The site addressed here, on a BT_2262 family domain-containing protein from Flavobacteriaceae, posed a problem of mixed chemistry. Aromatic side chains lay beside an arginine and an asparagine-rich loop, so a binder had to cover nonpolar rings without stranding the polar groups around them. Substitutions were made in a helical minibinder of 76 residues, and each step was compared with the baseline, the best design up to that point. All structures and effects on binding were computed from a model's assessment of the interface, and none was measured.

Target sequence: MKNTFRYLSYLACCGFLLTGCEAESTAEISEVTNFAVFDLTGSDEILLHKGEEYVEPGATAEEAGEPVEVSTNISQGWFRGQNFDTDISDFYTVSYSAINQDGFEATVSRTIIVAENGDLVDDISGLYRSSIVRNGATNPNQQGIEYVLIWEKEPGVYGISDAIGGWYMYGTNYGIGYAAQGATITKNGPNSFTSSSTVPVGAFGGEAKITAITTNPQAKTIDITTNWATFGYVFEVHLEQVQF

Starting binder sequence: MLEELLNFDFKDGEAKELAKEFKKVMKEYVKSGGDEKLFKKLVKIRVKLQKTADEEDNEKASRKLDMASLYMMAVQ

Predicted complex (target, then binder):
């Protein structure tokens, strides 16, 4: 039974219904602090081939013109949850942090993308720009979305970062918690791929399923149809493989 | 909060009437504790409202429809 989920959701809805009366004021005008100012060396997005060496470009920080120490941390992969490893295709966040003299933290980040260039005959792993039509409609924010990732989990079995092509994650800017994660794609032969997965669309939930996958190796594209039957939506996802 | 969530600013007259129906059926759905037939009825109306929101480039209505979907799932 889903009682705990329903209970927490009802509490959120009840709290939602009660919030309109008073805004909590934190108008605390106390002290001006000097947050660290960062200078990132190089691009804020680094695209690597799987297996390529990562060379940390670095970042520096200053507080009111004085150098401050920068701590660097690389996240686990956004979609696969593994520690940073250039042999594991994923997105990774490099965070640069500095703490000022008043104890306040400032942070900037860079994205590392580890990806492949599958041939779209035997291997669909790769990085893709996505353009999406939902029930016959789209808008500029659902065109040229960067990015959707496809990786090979094991021979002939693939993961995809967002079965609806980034519509909510990027298109509406709701973030990764609204991606349709967890779908798998199976190779049945050259240019033949299917999925039997049923996955939620992030926090919206429900049941979404990839119902068609068509590869075009000449154009370097994949067309995916995803049915989110729970809400009556059909997503037509057009993926263009990034050549790098 | 539910009343405000279900107040849409559609320009299209048919969509304004569907929005009233959506609100009415949502209230019945909540009272029923998540009746499946009422859920499906809400989905049919929501699909039409979303089409209008897209045609009007109505981001505010689209966000409200997305939040309504979260609410519909939470009731079940």
């Amino acid at each position: 039974m889903k009682n705990t989920f329903r209970y927490l959701s009802y509490l959120a809805c009840c709290g939602f219904l009660l919030t309109g009366c008073e805004a909590e004021s934190t108008a605390e005008i106390s002290e001006v602090t000097n947050f660290a100012v960062f200078d990132l060396t190089g691009s804020d997005e680094i695209l690597l081939h799987k297996g390529e060496e990562y060379v940390e470009p670095g970042a520096t920080a200053e507080e009111a013109g004085e150098p401050v120490e920068v701590s660097t941390n690389i996240s686990q992969g956004w979609f696969r949850g593994q520690n940073f490893d250039t042999d594991i295709s994923d997105f990774y966040t490099v965070s640069y942090s500095a703490i000022n003299q008043d104890g306040f933290e400032a942070t900037v980040s860079r994205t590392i993308i580890v990806a492949e260039n599958g041939d779209l005959v035997d291997d669909i792993s790769g990085l893709y720009r996505s353009s999406i039509v939902r029930n016959g409609a789209t808008n500029p924010n659902q065109q040229g979305i960067e990015y959707v990732l496809i990786w090979e989990k094991e021979p002939g079995v693939y993961g995809i970062s967002d079965a609806i092509g980034g519509w909510y994650m990027y298109g509406t800017n709701y973030g990764i918690g609204y991606a349709a994660q967890g779908a798998t794609i199976t190779k049945n032969g050259p240019n033949s791929f299917t999925s039997s997965s049923t996955v939620p669309v992030g926090a919206f939930g429900g049941e979404a399923k990839i119902t068609a996958i068509t590869t075009n190796p000449q154009a370097k594209t994949i067309d995916i149809t995803t049915n989110w039957a729970t809400f009556g939506y059909v997503f037509e996802v057009h993926l263009e493989q990034v050549q790098f | 909060m539910l009343e405000e969530l279900l107040n849409f600013d559609f320009k299209d007259g048919e969509a304004k009437e569907l929005a009233k129906e959506f609100k009415k059926v949502m209230k019945e759905y909540v009272k029923s504790g998540g009746d499946e037939k009422l859920f499906k009825k809400l989905v049919k109306i929501r699909v039409k409202l979303q089409k209008t929101a897209d045609e009007e480039d109505n981001e505010k209505a689209s966000r409200k429809l997305d939040m309504a979907s979260l609410y519909m799932m939470a009731v079940q």

In the starting model, binder helix 3 placed F39, V43, R46, V47 and Q50 along target residues T230 to Y233, while binder D54 formed a salt bridge with target R134. From helix 4, D66 and L70 met target F204, and S69, M72 and M73 gathered around target F231.

## Step 1: V43S

Against the target, the V43S variant was predicted to perform far worse than the baseline. V43, in helix 3, had rested against target F231, whereas serine only grazed T230 and F231, and the binder shifted. A small hydroxyl-bearing side chain was probably a poor substitute for valine's methyl groups beside an aromatic ring.

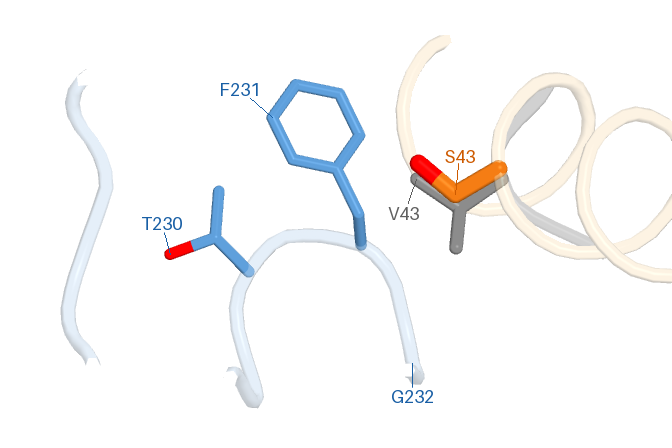
V43S beside target T230, F231 and G232, with the old side chain in gray, the new one in orange and target residues in blue. Here and below, any dashes link polar atoms that lie close in one sampled model; the text goes by what most predictions agree on, which may be fewer bonds.

## Step 2: R46E

After R46E, the binder was predicted to bind more tightly, and this variant became the baseline. The helix 3 arginine had both lain against target Y233 and hydrogen-bonded to it; glutamate kept only a hydrogen bond. Binder V47 gained contact with target Y233, and M73 with T230, while binder Q50 and M72 lost their contacts with R134 and F231, respectively. Removing the bulky guanidinium group may have let the neighboring residues settle more favorably.

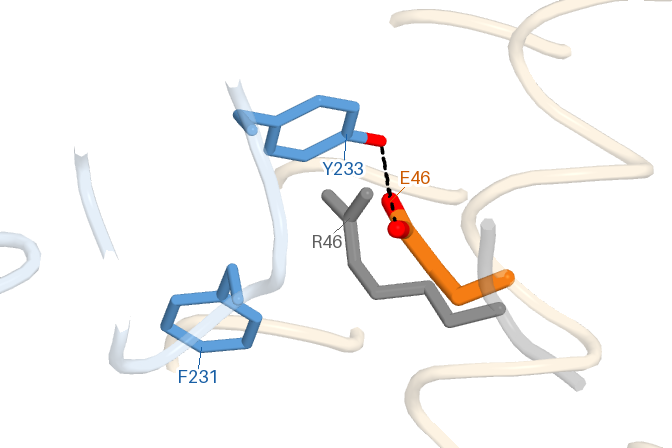
R46E with target F231 and Y233.

## Step 3: M73K

With M73K, affinity for the target was expected to decrease sharply. M73, in helix 4, had covered target T230 and F231. In a different binding pose, lysine lay among target Y174, Y178 and F204 and hydrogen-bonded to both tyrosines. These new interactions apparently did not make up for removing a flexible, nonpolar side chain from F231.

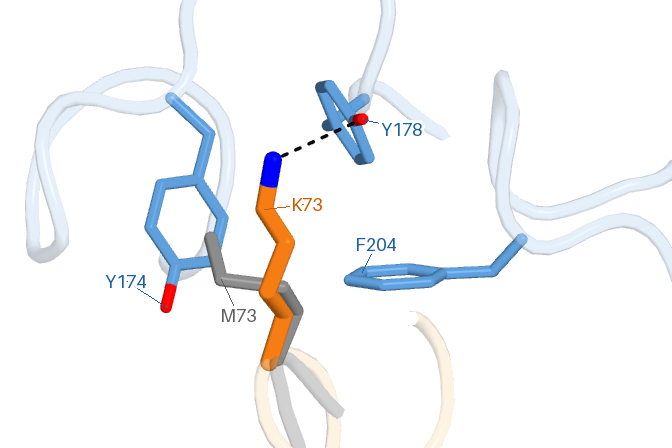
M73K with target Y174, Y178 and F204, the old binder superposed on the new pose.

## Step 4: D57L

Relative to the baseline, D57L was predicted to bind worse. D57, in a binder loop, had only brushed target N139. Leucine found no stable partner, and the binder adopted another pose. So marginal a contact did not readily explain the loss, although a polar residue may have been better suited to the neighboring asparagine-rich loop.

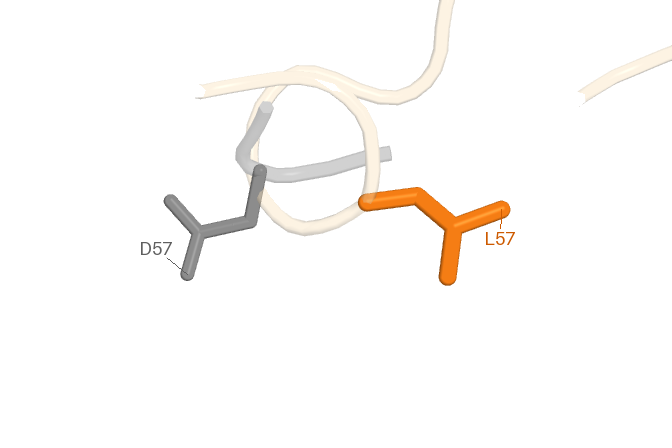
D57L after superposition of the binders, with no target residue close enough to draw.

## Step 5: D54S and D66E

The variant combining D54S and D66E performed worse than the baseline in the predictions. D54, in helix 3, had paired with target R134, touched A137 and hydrogen-bonded to N139. D66, in helix 4, had hydrogen-bonded to target Y174 while lying against it and F204. In the altered pose, S54 had no lasting contact and E66 merely skimmed target S9. The loss could not be assigned to either substitution from this step alone.

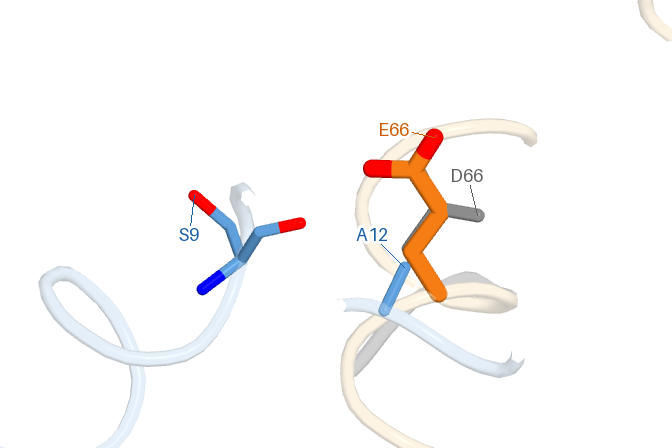
D66E in the double variant, with target S9 and A12 and the binders superposed.

## Step 6: D66E

After D66E alone, the binder was predicted to bind far more loosely. The contacts with target Y174 and F204 disappeared, and the repositioned binder set glutamate against F5, near the target's N terminus. Because the charge was unchanged, the result suggested that aspartate's shorter reach mattered for placing the carboxylate at Y174.

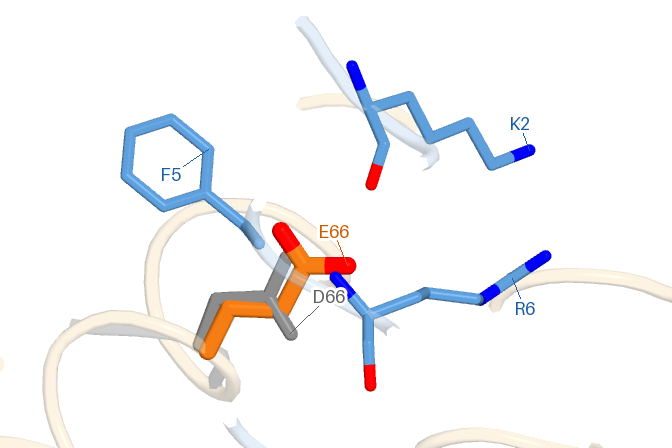
D66E with target K2, F5 and R6, the binders superposed.

## Step 7: V47Y

With V47Y, computed affinity fell steeply. V47, in helix 3, had sat against target Y233, but tyrosine made no persistent contact and the binder docked differently. Although aromatic rings often associate favorably, the space beside Y233 was probably too tight for a residue so much larger than valine.

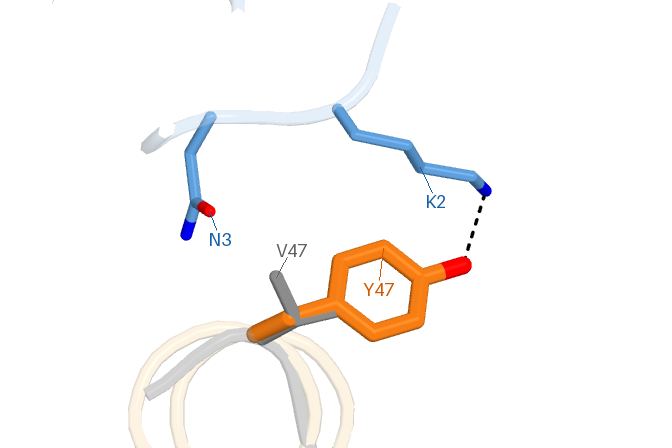
V47Y with target K2 and N3, the binders superposed.

## Step 8: R63D

Compared with the baseline, R63D was predicted to bind much worse. R63, in helix 4, had scarcely reached target Y174. Aspartate formed a hydrogen bond to that residue, and binder E59 gained one to target N141, so the contacts did not explain the outcome. One possibility was that the charge reversal crowded too much negative charge beside binder E59 and D66.

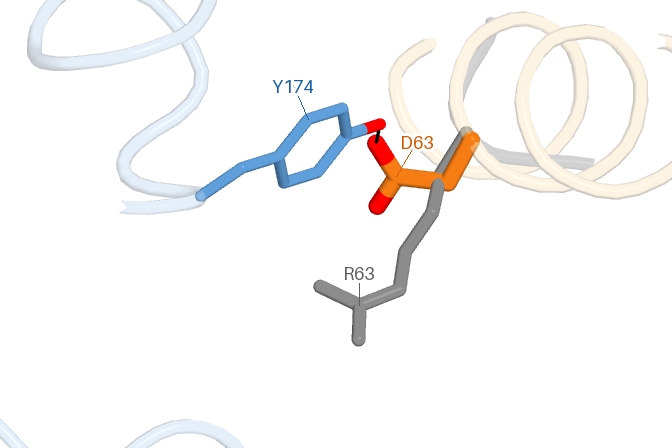
R63D with target Y174.

## Step 9: D54V

Against the target, the D54V variant was modelled as performing worse than the baseline. The salt bridge to target R134 was lost, along with the contacts to A137 and N139, and valine met target N3 in a different pose. Like serine in step 5, valine could not complement the arginine's charge, which suggested that the carboxylate was the useful feature here.

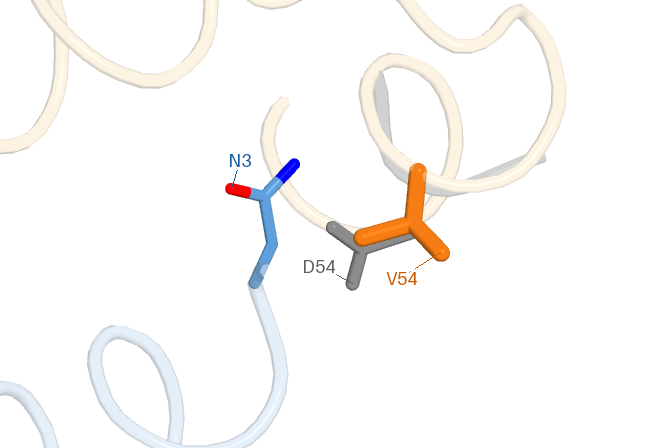
D54V with target N3, the binders superposed.

## Step 10: M73Y

After M73Y, the binder was expected to bind much more weakly. The pose changed, and tyrosine lay against target Y174 and F204 instead of T230 and F231. Lysine had also left this patch, so the position seemed to favor a side chain that was both nonpolar and pliable over either a charge or a rigid ring.

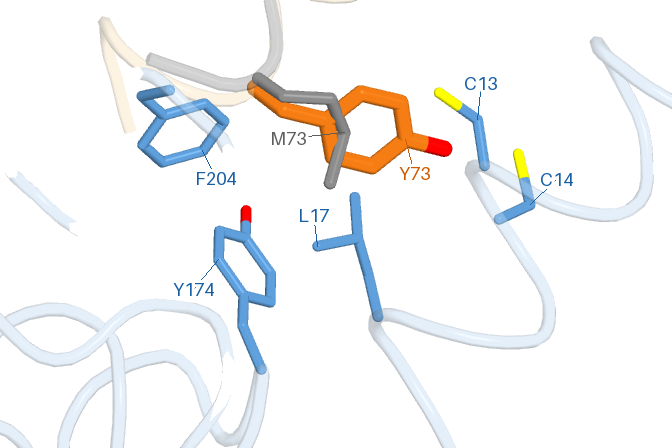
M73Y with target C13, C14, L17, Y174 and F204, the binders superposed.

## Step 11: V43L

With V43L, predicted affinity decreased greatly. Leucine preserved valine's contact with target F231, but binder F39 lost T230 and F231, and binder M73 lost T230. The larger side chain may have propped its neighbors away from the target. Together with V43S, this pointed to a requirement for size and shape as well as hydrophobicity.

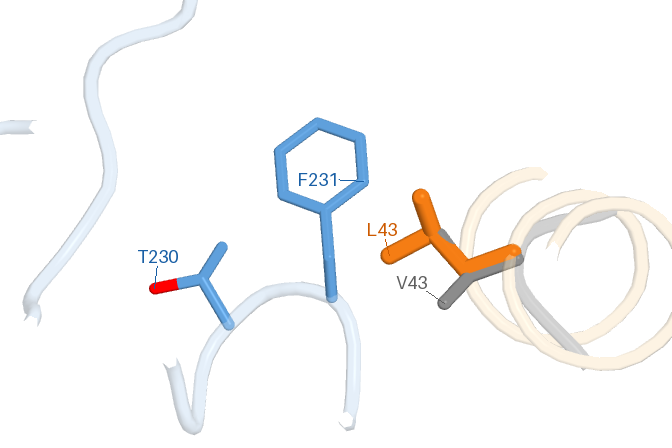
V43L with target T230 and F231, the binders superposed.

## Step 12: D66G

Relative to the baseline, D66G bound far worse in the computation. The contacts with target Y174 and F204 were lost, and glycine passed lightly by target S9 in a new pose. Besides removing the side chain that accepted the hydrogen bond, glycine may have destabilized helix 4.

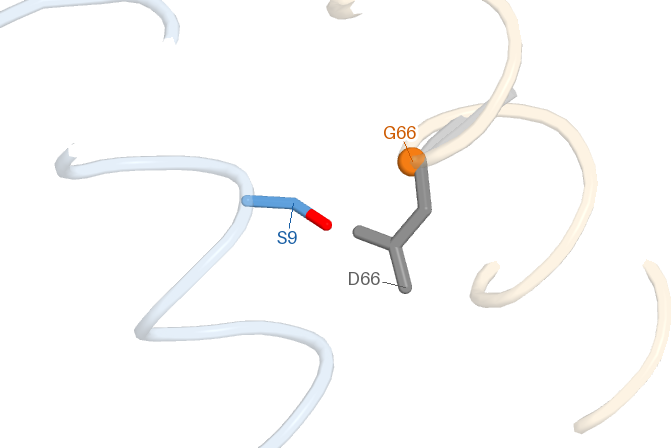
D66G with target S9, the binders superposed.

## Step 13: D66Q

The D66Q variant was predicted to fare far worse against the target than the baseline. The binder moved, and glutamine made only a glancing contact with target R6 in place of those with Y174 and F204. An amide can form hydrogen bonds, but this longer, neutral side chain apparently could not reproduce aspartate's fit.

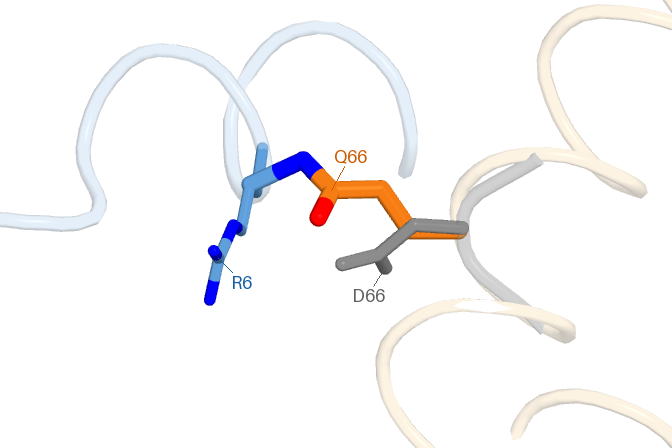
D66Q with target R6, the binders superposed.

## Step 14: D66V

After D66V, modelled binding was far looser. Valine settled against target S9 in another pose, leaving Y174 and F204. A compact nonpolar residue thus did not suffice beside these rings. Taken together, the glutamate, glycine, glutamine and valine variants suggested that aspartate's short length and polar tip were both needed.

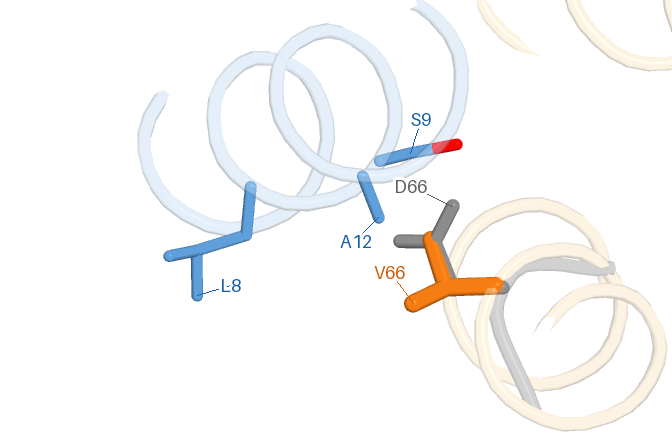
D66V with target L8, S9 and A12, the binders superposed.

## Step 15: S69A

With S69A, affinity was predicted to increase, and the substitution joined R46E in the baseline. Both serine and alanine, in helix 4, lay against target F204 and F231. Binder E46 gained close contact with target Y233, and D57 with P140, while binder F39 lost T230. The serine hydroxyl had made no hydrogen bond to the target, so removing it probably avoided the cost of burying a polar group against the rings. Alanine's preference for helices may also have helped.

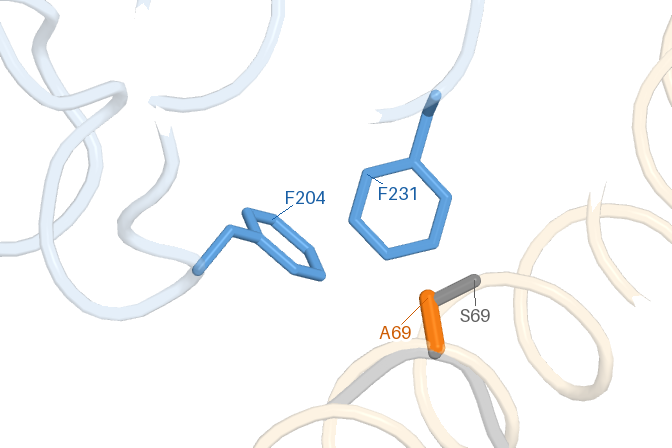
S69A with target F204 and F231.

## Step 16: E46M and A69K

Relative to the baseline, the combination of E46M and A69K was predicted to bind better, and both were retained. M46 stayed against target Y233 but lacked glutamate's hydrogen bond. K69 kept alanine's contacts with target F204 and F231, extended to W228 and Y233, and hydrogen-bonded to Y233. Its methylene chain plausibly supplied nonpolar surface to the rings while its amine reached a polar partner.

Elsewhere, binder F39 regained target T230, and the hydrogen bond from binder D54 to target N139 now involved the backbone. Binder D57 exchanged its contact with P140 for a hydrogen bond to N141, and binder L70 lost target Y178. Neither substitution was tested alone, so the gain belonged to the pair.

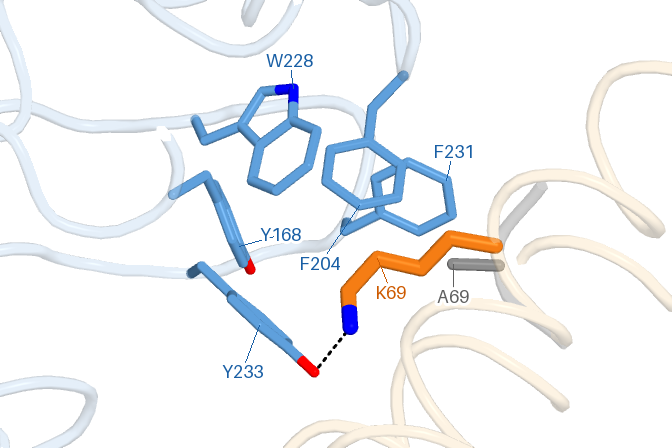
A69K with target Y168, F204, W228, F231 and Y233, the binders superposed.

## Final design and site preferences

The best design came from step 16. It differed from the start by R46M and S69K and was predicted to bind far better, with a confidently modelled interface.

Final binder sequence: MLEELLNFDFKDGEAKELAKEFKKVMKEYVKSGGDEKLFKKLVKIMVKLQKTADEEDNEKASRKLDMAKLYMMAVQ

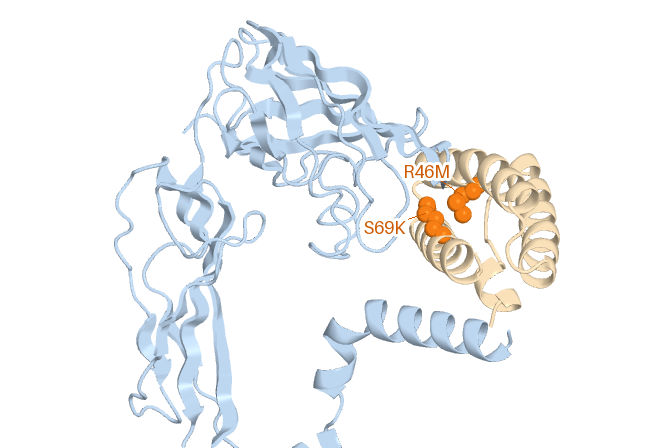
The final complex, with the target in pale blue, the binder in pale orange and side chains that differ from the start as orange spheres.

The predictions favored closely fitted nonpolar cover for target F231, supplied by binder F39, V43, M72 and M73, with V47 beside target G232 and Y233. They also favored M46 together with K69, which placed long, flexible side chains against the aromatic cluster while K69 and Q50 hydrogen-bonded to Y233. Among the polar contacts, they favored aspartate at binder position 54, facing target R134, and at position 66, facing Y174.

The changes to avoid, on these predictions, were enlarging V43 or V47, making position 43 small and polar, placing lysine or tyrosine at 73, and replacing D54 or D66, even with glutamate in the latter case. At the edge of the interface, the predictions preferred aspartate to leucine at 57 and arginine to aspartate at 63.